# Designing a nanobody against glycine cleavage system H protein

The target was the glycine cleavage system H protein from Bacillota, a lipoyl-bearing carrier in glycine breakdown.

Target sequence, possibly a single domain: MAVEQPQQWRVPEDRRYDDRHQWYLLIGSTVTVGITDYTQDTAGDILYLSVPRVGARIQAGEPMGSVESGKWVGQIYAPFDGVVVDANPRVEEDPQLLNRDPYGAGWICKIRPNRSEDVHRLLSPREYQALLLSLAAGSAH

Starting nanobody (VHH) sequence: QLQLVESGGGLVQAGGSMRLSCAASRNSFFIFMGWHRQAPGKQRELVAKIGRYTIDYADSVKGRFTISRDNTKNTVYLQMNSLKVEDTAVYYCAALSGDDVKQYWGQGTQVTVSS

In silico complex, binder last:
């Protein structure tokens, strides 16, 4: 069924992204992880969130958490090898914070990557915007 | 100049298999590579695409088609099994380049599935 989508999803300029629609903000040696405006919009109201355990070792490409809405269940994936150093207790108590403020209070966890340079190989804001435009224009041409 | 060159199309009987290849003319960072198709009288549609972490398929080809890529050769492949007459179309290679943030298209290759 064709569904009306927002004309654009917000893409802050201060962080990196991937093709799984997660965002990554590097501050010092620590990367904060969350879901993008695209994910929260397309998922609908988020009902449950499984965040990774502090101290857990993560491997690139492996699930490290999950997100559930009434119509969708998704995984949260590790972007690179590292260790979870923080998890947001607020999103566990109020999962819809991911819908209301995906880029701010809706952060999910913080990780310390084994190699901090790996963050810079993720998608820039402009690259992610191009990806989103390609999704919106997928039936054109 | 980045160019995408498809190969492997042709005529095949229903139930058969075919593999398409698409080679990029130079190394580039590709956000996605993939395949679209356009049947006579229809709009071009996504068939499959492959990113760094994700693979997407059109519902009509899931379980029958497999996309893969060889980054050392800058080549994307589409393995098409259990082909149906409705899979007949011109298949276009597509790539979204991260280097210049542009979508590139191949010239297309005809796939004809006969009953």
């Amino acid at each position: 069924m064709a569904v009306e989508q927002p004309q654009q999803w917000r893409v802050p300029e201060d962080r990196r992204y991937d093709d799984r629609h997660q965002w990554y903000l590097l501050i010092g040696s620590t990367v904060t992880v969350g879901i993008t405006d695209y994910t929260q919009d397309t998922a609908g109201d988020i009902l449950y969130l499984s965040v990774p355990r502090v101290g857990a070792r993560i491997q690139a490409g492996e699930p490290m958490g999950s997100v559930e809405s009434g119509k969708w269940v998704g995984q949260i994936y590790a972007p690179f090898d590292g260790v979870v150093v923080d998890a947001n207790p607020r999103v566990e108590e109020d999962p819809q914070l991911l819908n209301r403020d995906p880029y701010g209070a809706g952060w999910i966890c913080k990780i310390r990557p084994n190699r901090s340079e790996d963050v810079h190989r993720l998608l820039s804001p402009r690259e992610y915007q191009a990806l989103l435009l390609s999704l919106a224009a997928g039936s054109a041409h | 100049q980045l160019q995408l060159v498809e190969s492997g199309g042709g005529l095949v009987q229903a139930g058969g298999s075919m593999r398409l290849s698409c080679a990029a003319s130079r190394n580039s960072f590709f956000i996605f590579m993939g395949w679209h198709r356009q049947a006579p009288g229809k709009q071009r549609e996504l068939v499959a695409k492959i990113g760094r972490y994700t693979i997407d398929y059109a519902d009509s080809v899931k379980g029958r088609f497999t996309i893969s890529r060889d980054n050392t050769k800058n080549t994307v492949y589409l393995q098409m099994n259990s082909l149906k007459v409705e899979d007949t179309a011109v298949y276009y290679c597509a790539a979204l380049s991260g280097d210049d943030v542009k979508q590139y298209w191949g010239q297309g290759t005809q796939v004809t599935v006969s009953s």

The site on the target combined helical residues (Arg121, Arg126, Glu127, Ala130, Leu131, Ser134 and Leu135) with loop residues (Asp19, Arg20, Ala60, Gly61, Pro79, Leu122 and Leu123). Numbering is sequential along each chain and follows no antibody scheme. All structures and binding outcomes here were computed rather than measured.

## 1. F29L and I31E

The F29L/I31E variant was predicted to lose affinity relative to the starting design. The model could not place the nanobody reliably with or without these CDR1 edits, so contacts offered no explanation. The starting design remained the best so far.

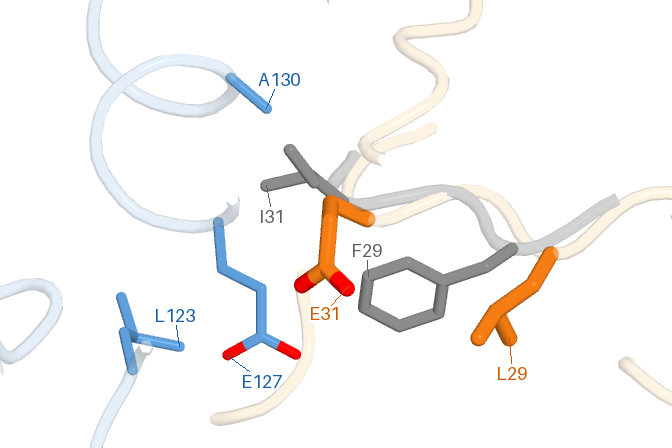
F29L and I31E near target Leu123, Glu127 and Ala130, with the old binder laid onto the new pose (old side chains gray, new ones orange, target residues blue). Here and below, any dashes link polar atoms that lie close in one sampled model; the discussion ignores those that don't recur across predictions.

## 2. V101L

For V101L, the model expected binding to rise. With valine at this CDR3 position the nanobody had no reliable placement, whereas Leu101 lay against Arg126, Glu127 and Ala130 on a target helix. Leucine's extra reach probably let it cover the small alanine and the aliphatic stems of the two charged residues. The edit was carried forward.

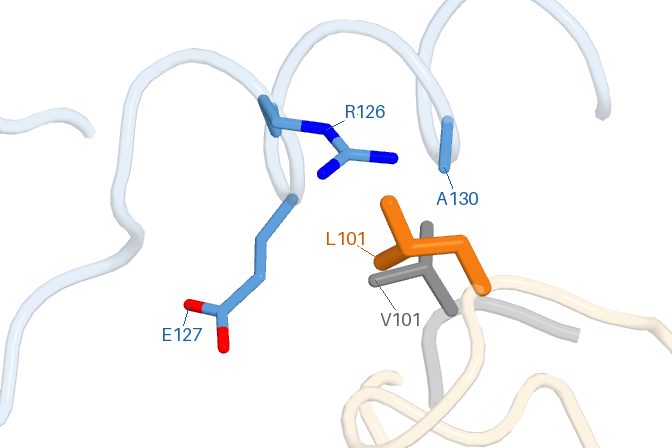
V101L beside target Arg126, Glu127 and Ala130.

## 3. R52D and L101Y

With R52D and L101Y, the nanobody was predicted to bind far more loosely than the best design so far. Its Arg52, in CDR2, had made a backbone hydrogen bond to target Asp19 and rested against target Arg121 while bonding to that residue's backbone. Its Leu101 had covered the helix. The variant had no dependable pose, and this step alone could not separate the two edits. Neither was kept.

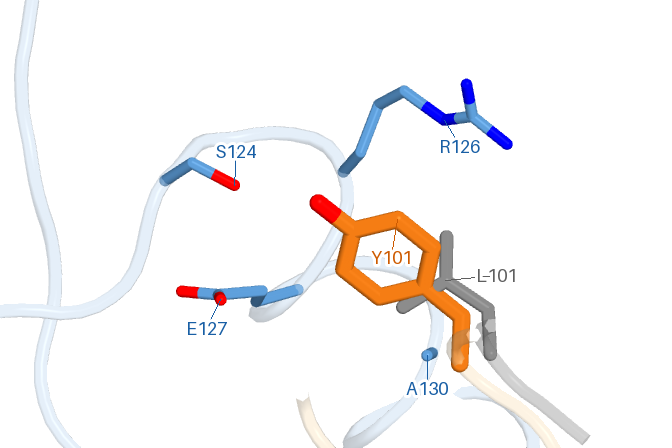
L101Y with target Ser124, Arg126, Glu127 and Ala130.

## 4. K102S

The K102S variant was predicted to keep about the same affinity. Neither lysine nor serine at this CDR3 position made lasting contact with the target, which probably explained why removing a charge right beside Leu101 mattered so little. Lys102 stayed.

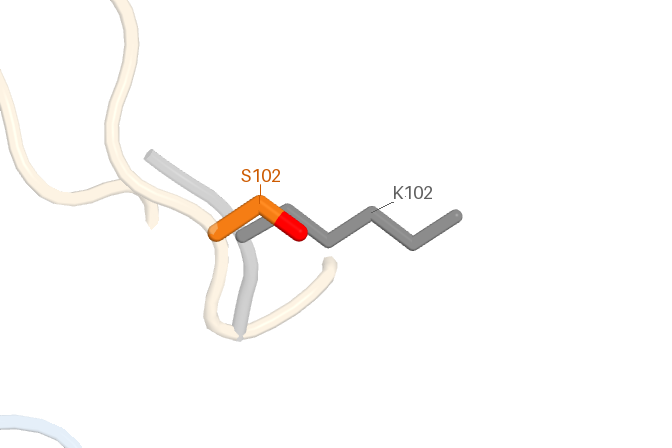
K102S, with no target residue close enough to be drawn.

## 5. T54H

For T54H, the model expected binding to hold roughly level. Like threonine, histidine at this CDR2 position hydrogen-bonded to target Asp19 and lay against Asp19 and Arg20, though it lacked threonine's backbone bond to Asp19.

The pose also shifted. Nanobody Arg52 exchanged its backbone bond to Asp19 for a salt bridge with target Glu127, while nanobody Phe29 and Ile31 left target Leu123 and Leu131. Gains and losses may have cancelled out, and the edit was not adopted.

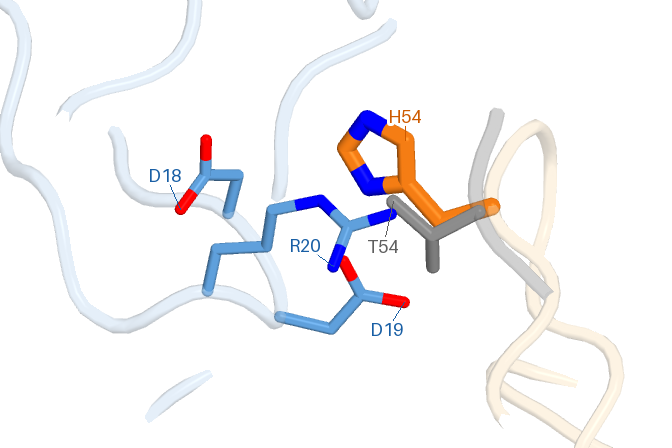
T54H near target Asp18, Asp19 and Arg20, with the old binder laid onto the new pose.

## 6. R52Y

With R52Y, the nanobody was predicted to bind more loosely. Tyr52 retained the backbone bond to target Asp19 and hydrogen-bonded to target Arg121, but it lost arginine's packing there and its bond to the Arg121 backbone. Nanobody Tyr53 gained contact with target Pro79, apparently too little to compensate. A rigid ring may have been less able than a flexible chain to reach the target's backbone. Arg52 stayed.

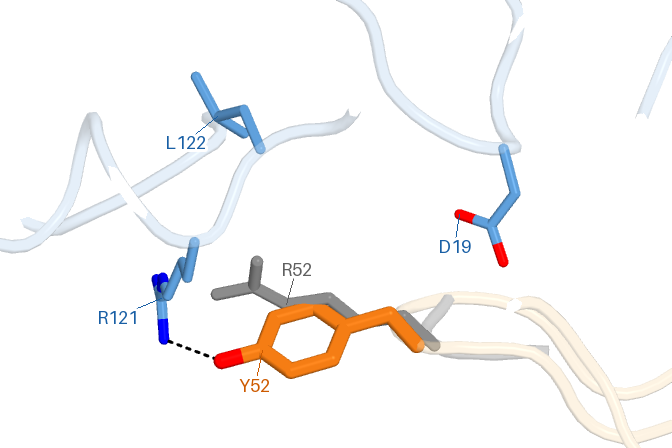
R52Y beside target Asp19, Arg121 and Leu122.

## 7. L96Y

The L96Y variant was predicted to lose a great deal of affinity. Leu96, in CDR3, had sat on the hydrophobic patch formed by target Ala130 and Leu131, and with tyrosine the model found no convincing placement. The larger ring and its hydroxyl probably fitted poorly in that nonpolar space. The edit was dropped.

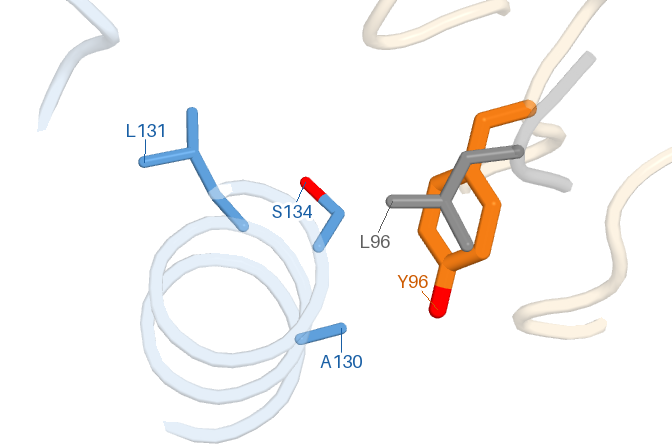
L96Y with target Ala130, Leu131 and Ser134.

## 8. R52D

For R52D alone, the model expected binding to fall sharply. Arginine's bonds to target Asp19 and Arg121 gave way to an uncertain pose. Aspartate is short and cannot donate a side-chain hydrogen bond, and it may also have been repelled by Asp19. The edit was rejected. It was enough to account for the loss in step 3, leaving the effect of L101Y unknown.

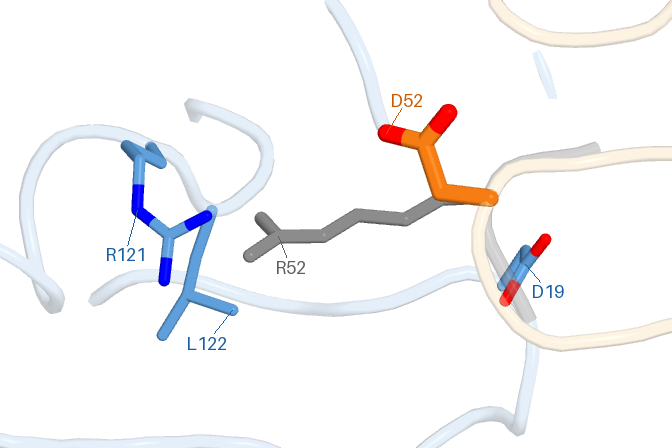
R52D beside target Asp19, Arg121 and Leu122.

## 9. Y53R and T54N

With Y53R and T54N, the nanobody was predicted to bind more tightly. In CDR2, Tyr53 had lain along target Asp18, Asp19 and Arg20, made backbone bonds to the latter two, and bonded to the backbone of target Pro79. Arg53 kept only the Pro79 bond and also leaned on that proline. Asn54 preserved threonine's contacts with Asp19 and Arg20, except for the backbone bond.

The pose moved, forming salt bridges from nanobody Arg52 to target Glu127 and from nanobody Asp56 to target Arg20. As in step 5, Phe29 and Ile31 left their target leucines and Arg52 lost its backbone bond to Asp19. Better charge pairing may have outweighed these losses, though neither edit could be credited alone. Both were carried forward.

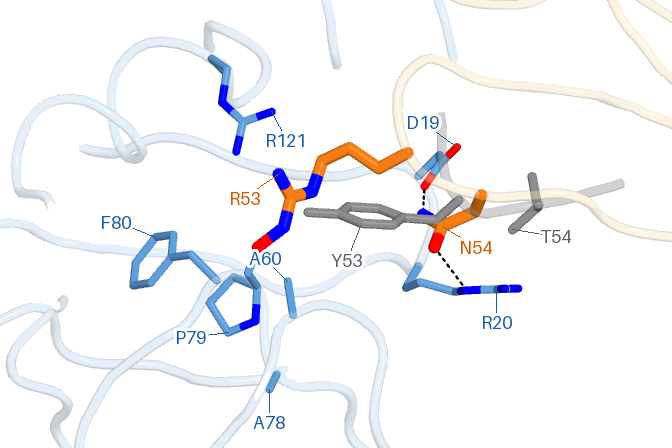
Y53R and T54N among target Asp19, Arg20, Ala60, Pro79 and Arg121.

## 10. L101A

The L101A variant was predicted to lose much of its affinity. Leucine had spanned target Arg126, Glu127 and Ala130, while alanine left the nanobody without a settled pose. A lone methyl group was probably too short to reach this surface, consistent with step 2. Leu101 stayed.

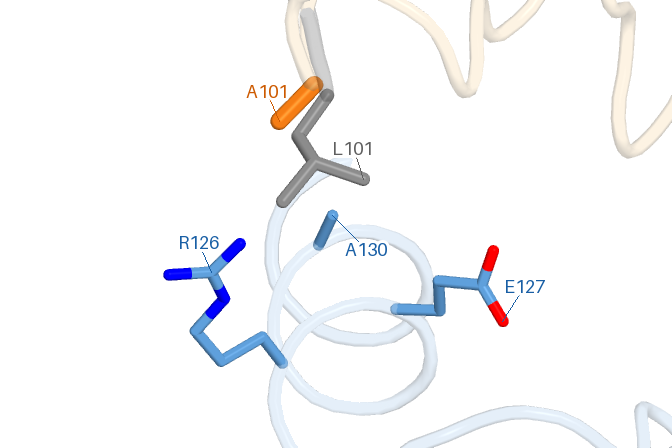
L101A near target Arg126, Glu127 and Ala130, with the variant laid onto the earlier design's pose.

## 11. L101V and Q103S

For L101V with Q103S, the model expected binding to fall steeply. In CDR3, Leu101 had covered the target helix and Gln103 had rested on target Ser134. With both shortened, the placement became unreliable. Steps 2 and 10 pointed to the missing leucine as a likely cause, although Q103S may have contributed. Neither edit was kept.

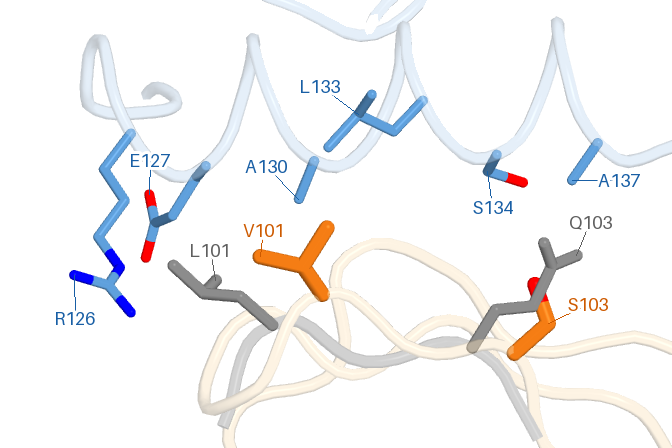
L101V and Q103S along target Arg126, Glu127, Ala130, Leu133, Ser134 and Ala137.

## 12. F32W and R53W

With F32W and R53W, the nanobody was predicted to bind far more tightly. In CDR1, Trp32 kept phenylalanine's contact with target Ser134 and added a hydrogen bond to it, something an indole can supply and a phenyl ring cannot. In CDR2, Trp53 gave up arginine's contacts with target Pro79, made backbone bonds to target Asp19 and Arg20, and spread over Arg20, Ala60 and Gly61. The small alanine and glycine plausibly left room for a broad ring.

Nanobody Phe29 and Ile31 returned to target Leu123 and Leu131, and Arg52 regained its backbone bond to Asp19. In exchange, Arg52 lost its salt bridge to Glu127, and Asn54 lost a hydrogen bond to Asp19 and its contact with Arg20. The gain belonged to the pair of edits, and this became the best design so far.

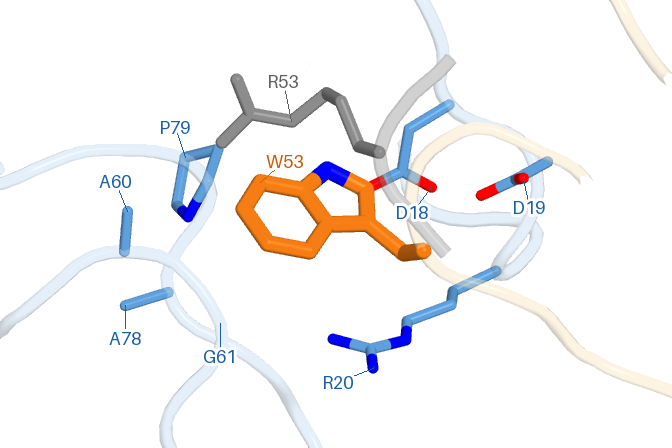
R53W among target Asp19, Arg20, Ala60, Gly61 and Pro79.

## 13. W32N and W53Y

The W32N/W53Y variant was predicted to lose affinity heavily. Asn32 lost tryptophan's hold on target Ser134 and only grazed target Leu131. Tyr53 kept the backbone bonds to target Asp19 and Arg20, touched Asp18 and Arg20, and bonded to the Pro79 backbone, but no longer covered Ala60 and Gly61. Nanobody Phe29 also left target Leu123. Reduced packing at either or both edited positions was the likely cause, and both tryptophans stayed.

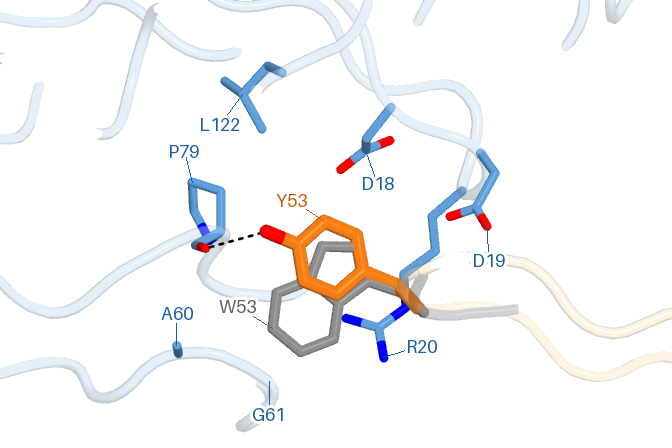
W53Y among target Asp18, Asp19, Arg20, Ala60, Gly61 and Pro79.

## 14. I31Y and G98H

For I31Y with G98H, the model expected a large fall in binding. Ile31 in CDR1 had nestled against target Glu127 and Leu131, while Gly98 in CDR3 had just brushed Glu127. The variant could not be placed with confidence. Both edits added bulk near the same part of the helix, so either may have crowded it. Both were dropped.

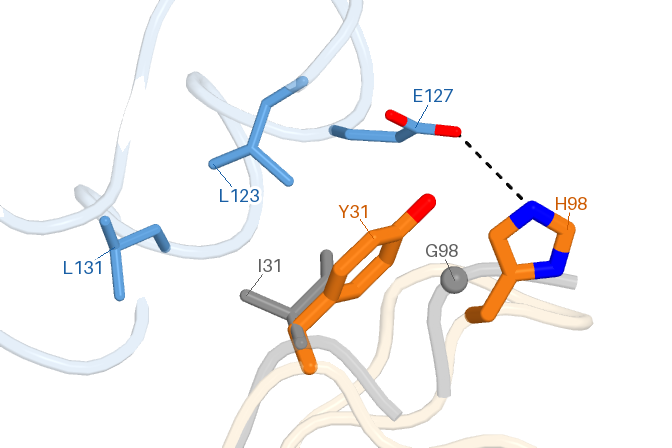
I31Y and G98H near target Leu123, Glu127 and Leu131.

## 15. R52Q and N54R

With R52Q and N54R, the nanobody was predicted to bind about as tightly as the best design so far. Gln52 reproduced arginine's bonds to target Asp19 and the Arg121 backbone without putting a positive charge next to Arg121. Arg54 kept asparagine's backbone bond and packing at Asp19 and added contact with target Arg20. This suggested that hydrogen bonding mattered more than positive charge at position 52, though the edits could have offset each other. Neither was adopted.

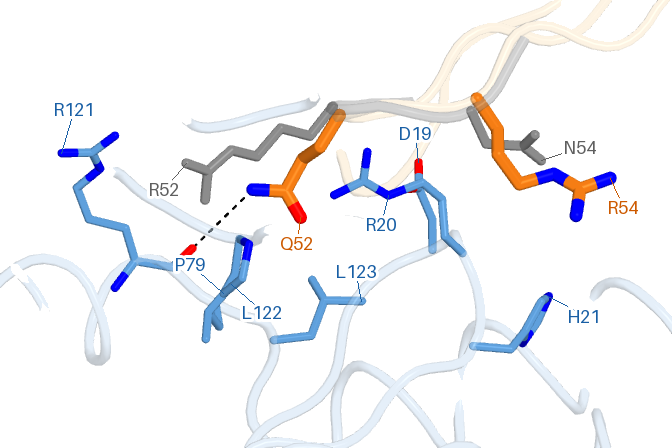
R52Q and N54R among target Asp19, Arg20, Pro79, Arg121 and Leu123.

## 16. W53D and Q103Y

The W53D/Q103Y variant was predicted to suffer a large loss of affinity. Asp53 kept the backbone bonds to target Asp19 and Arg20 and formed a salt bridge with target Arg121. However, it brought a negative charge close to Asp19 and lost tryptophan's coverage of Arg20, Ala60 and Gly61. In CDR3, Gln103 had only skimmed target Ser134, whereas Tyr103 met target Ala137. Position 53 seemed the likelier cause, but it was not tested alone. Both edits were rejected.

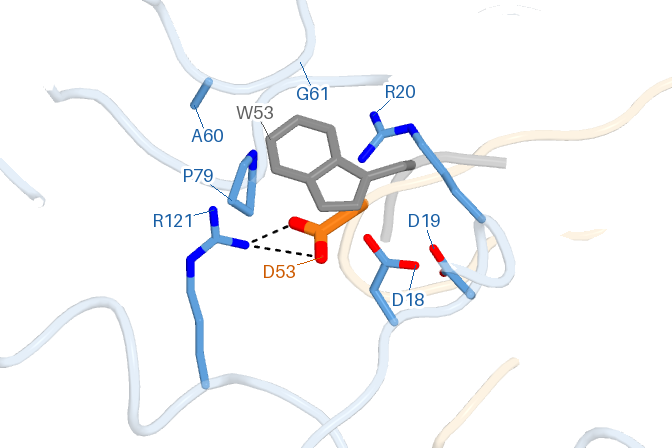
W53D among target Asp19, Arg20, Ala60, Gly61 and Arg121.

## 17. F29Y and W32Y

For F29Y with W32Y, the model expected binding to fall. Phe29 had rested on target Leu123, but Tyr29 lay against target Glu127 and hydrogen-bonded to it. Tyr32 touched target Leu131 and Ser134 without tryptophan's hydrogen bond.

Elsewhere, nanobody Ile31 left Leu131, Trp53 traded target Ala60 and Gly61 for Asp18 and Asp19, and nanobody Gln43 reached target Ala140. The new contacts apparently did not repay the lost nonpolar packing and Ser134 bond. Neither edit could be blamed alone, and neither was kept.

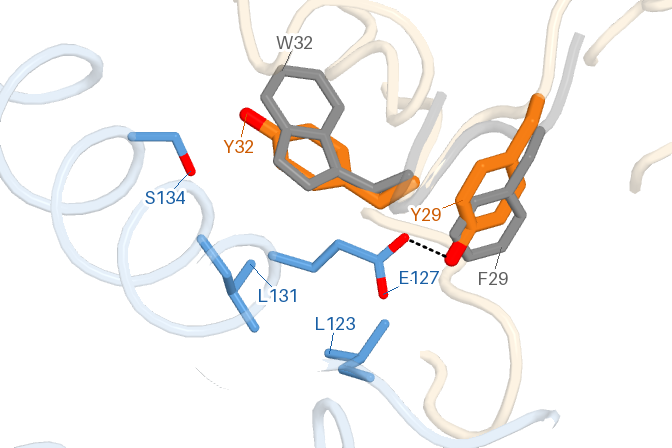
F29Y and W32Y with target Leu123, Glu127, Leu131 and Ser134.

## The final design

The best design overall came from step 12 and was predicted to bind far better than the start. It differed from the start by F32W, Y53W, T54N and V101L.

Final sequence: QLQLVESGGGLVQAGGSMRLSCAASRNSFFIWMGWHRQAPGKQRELVAKIGRWNIDYADSVKGRFTISRDNTKNTVYLQMNSLKVEDTAVYYCAALSGDDLKQYWGQGTQVTVSS

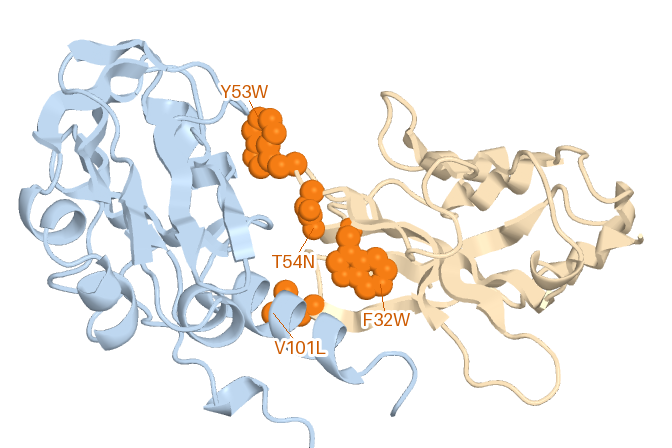
The whole final complex, with the target pale blue, the binder pale orange and the side chains that differ from the start as orange spheres.

## What this target wants from a binder

Along the target's Leu123 to Ser134 stretch, the predictions favored closely fitted hydrophobic side chains. The clearest cases were binder Leu101 against target Arg126, Glu127 and Ala130, and binder Leu96 against Ala130 and Leu131. Paired edits also supported binder Phe29 on Leu123, Ile31 on Glu127 and Leu131, and Trp32 hydrogen-bonded to Ser134.

At the target's loops, they favored CDR2 backbone bonds to Asp19 and Arg20, with binder Trp53, likewise judged only in pairs, covering Arg20, Ala60 and Gly61. Binder position 52 did best with a flexible hydrogen-bond donor that reached the target's Arg121 backbone: arginine, or glutamine alongside N54R. Position 54 appeared to accept varied polar residues, and position 102 tolerated serine.

The predictions argued against aspartate or tyrosine at binder position 52, tyrosine at 96, and side chains shorter than leucine at 101. With less certainty about the individual edits, they also disfavored replacing either interface tryptophan, making positions 29 and 31 more polar, and adding bulk at 31 and 98.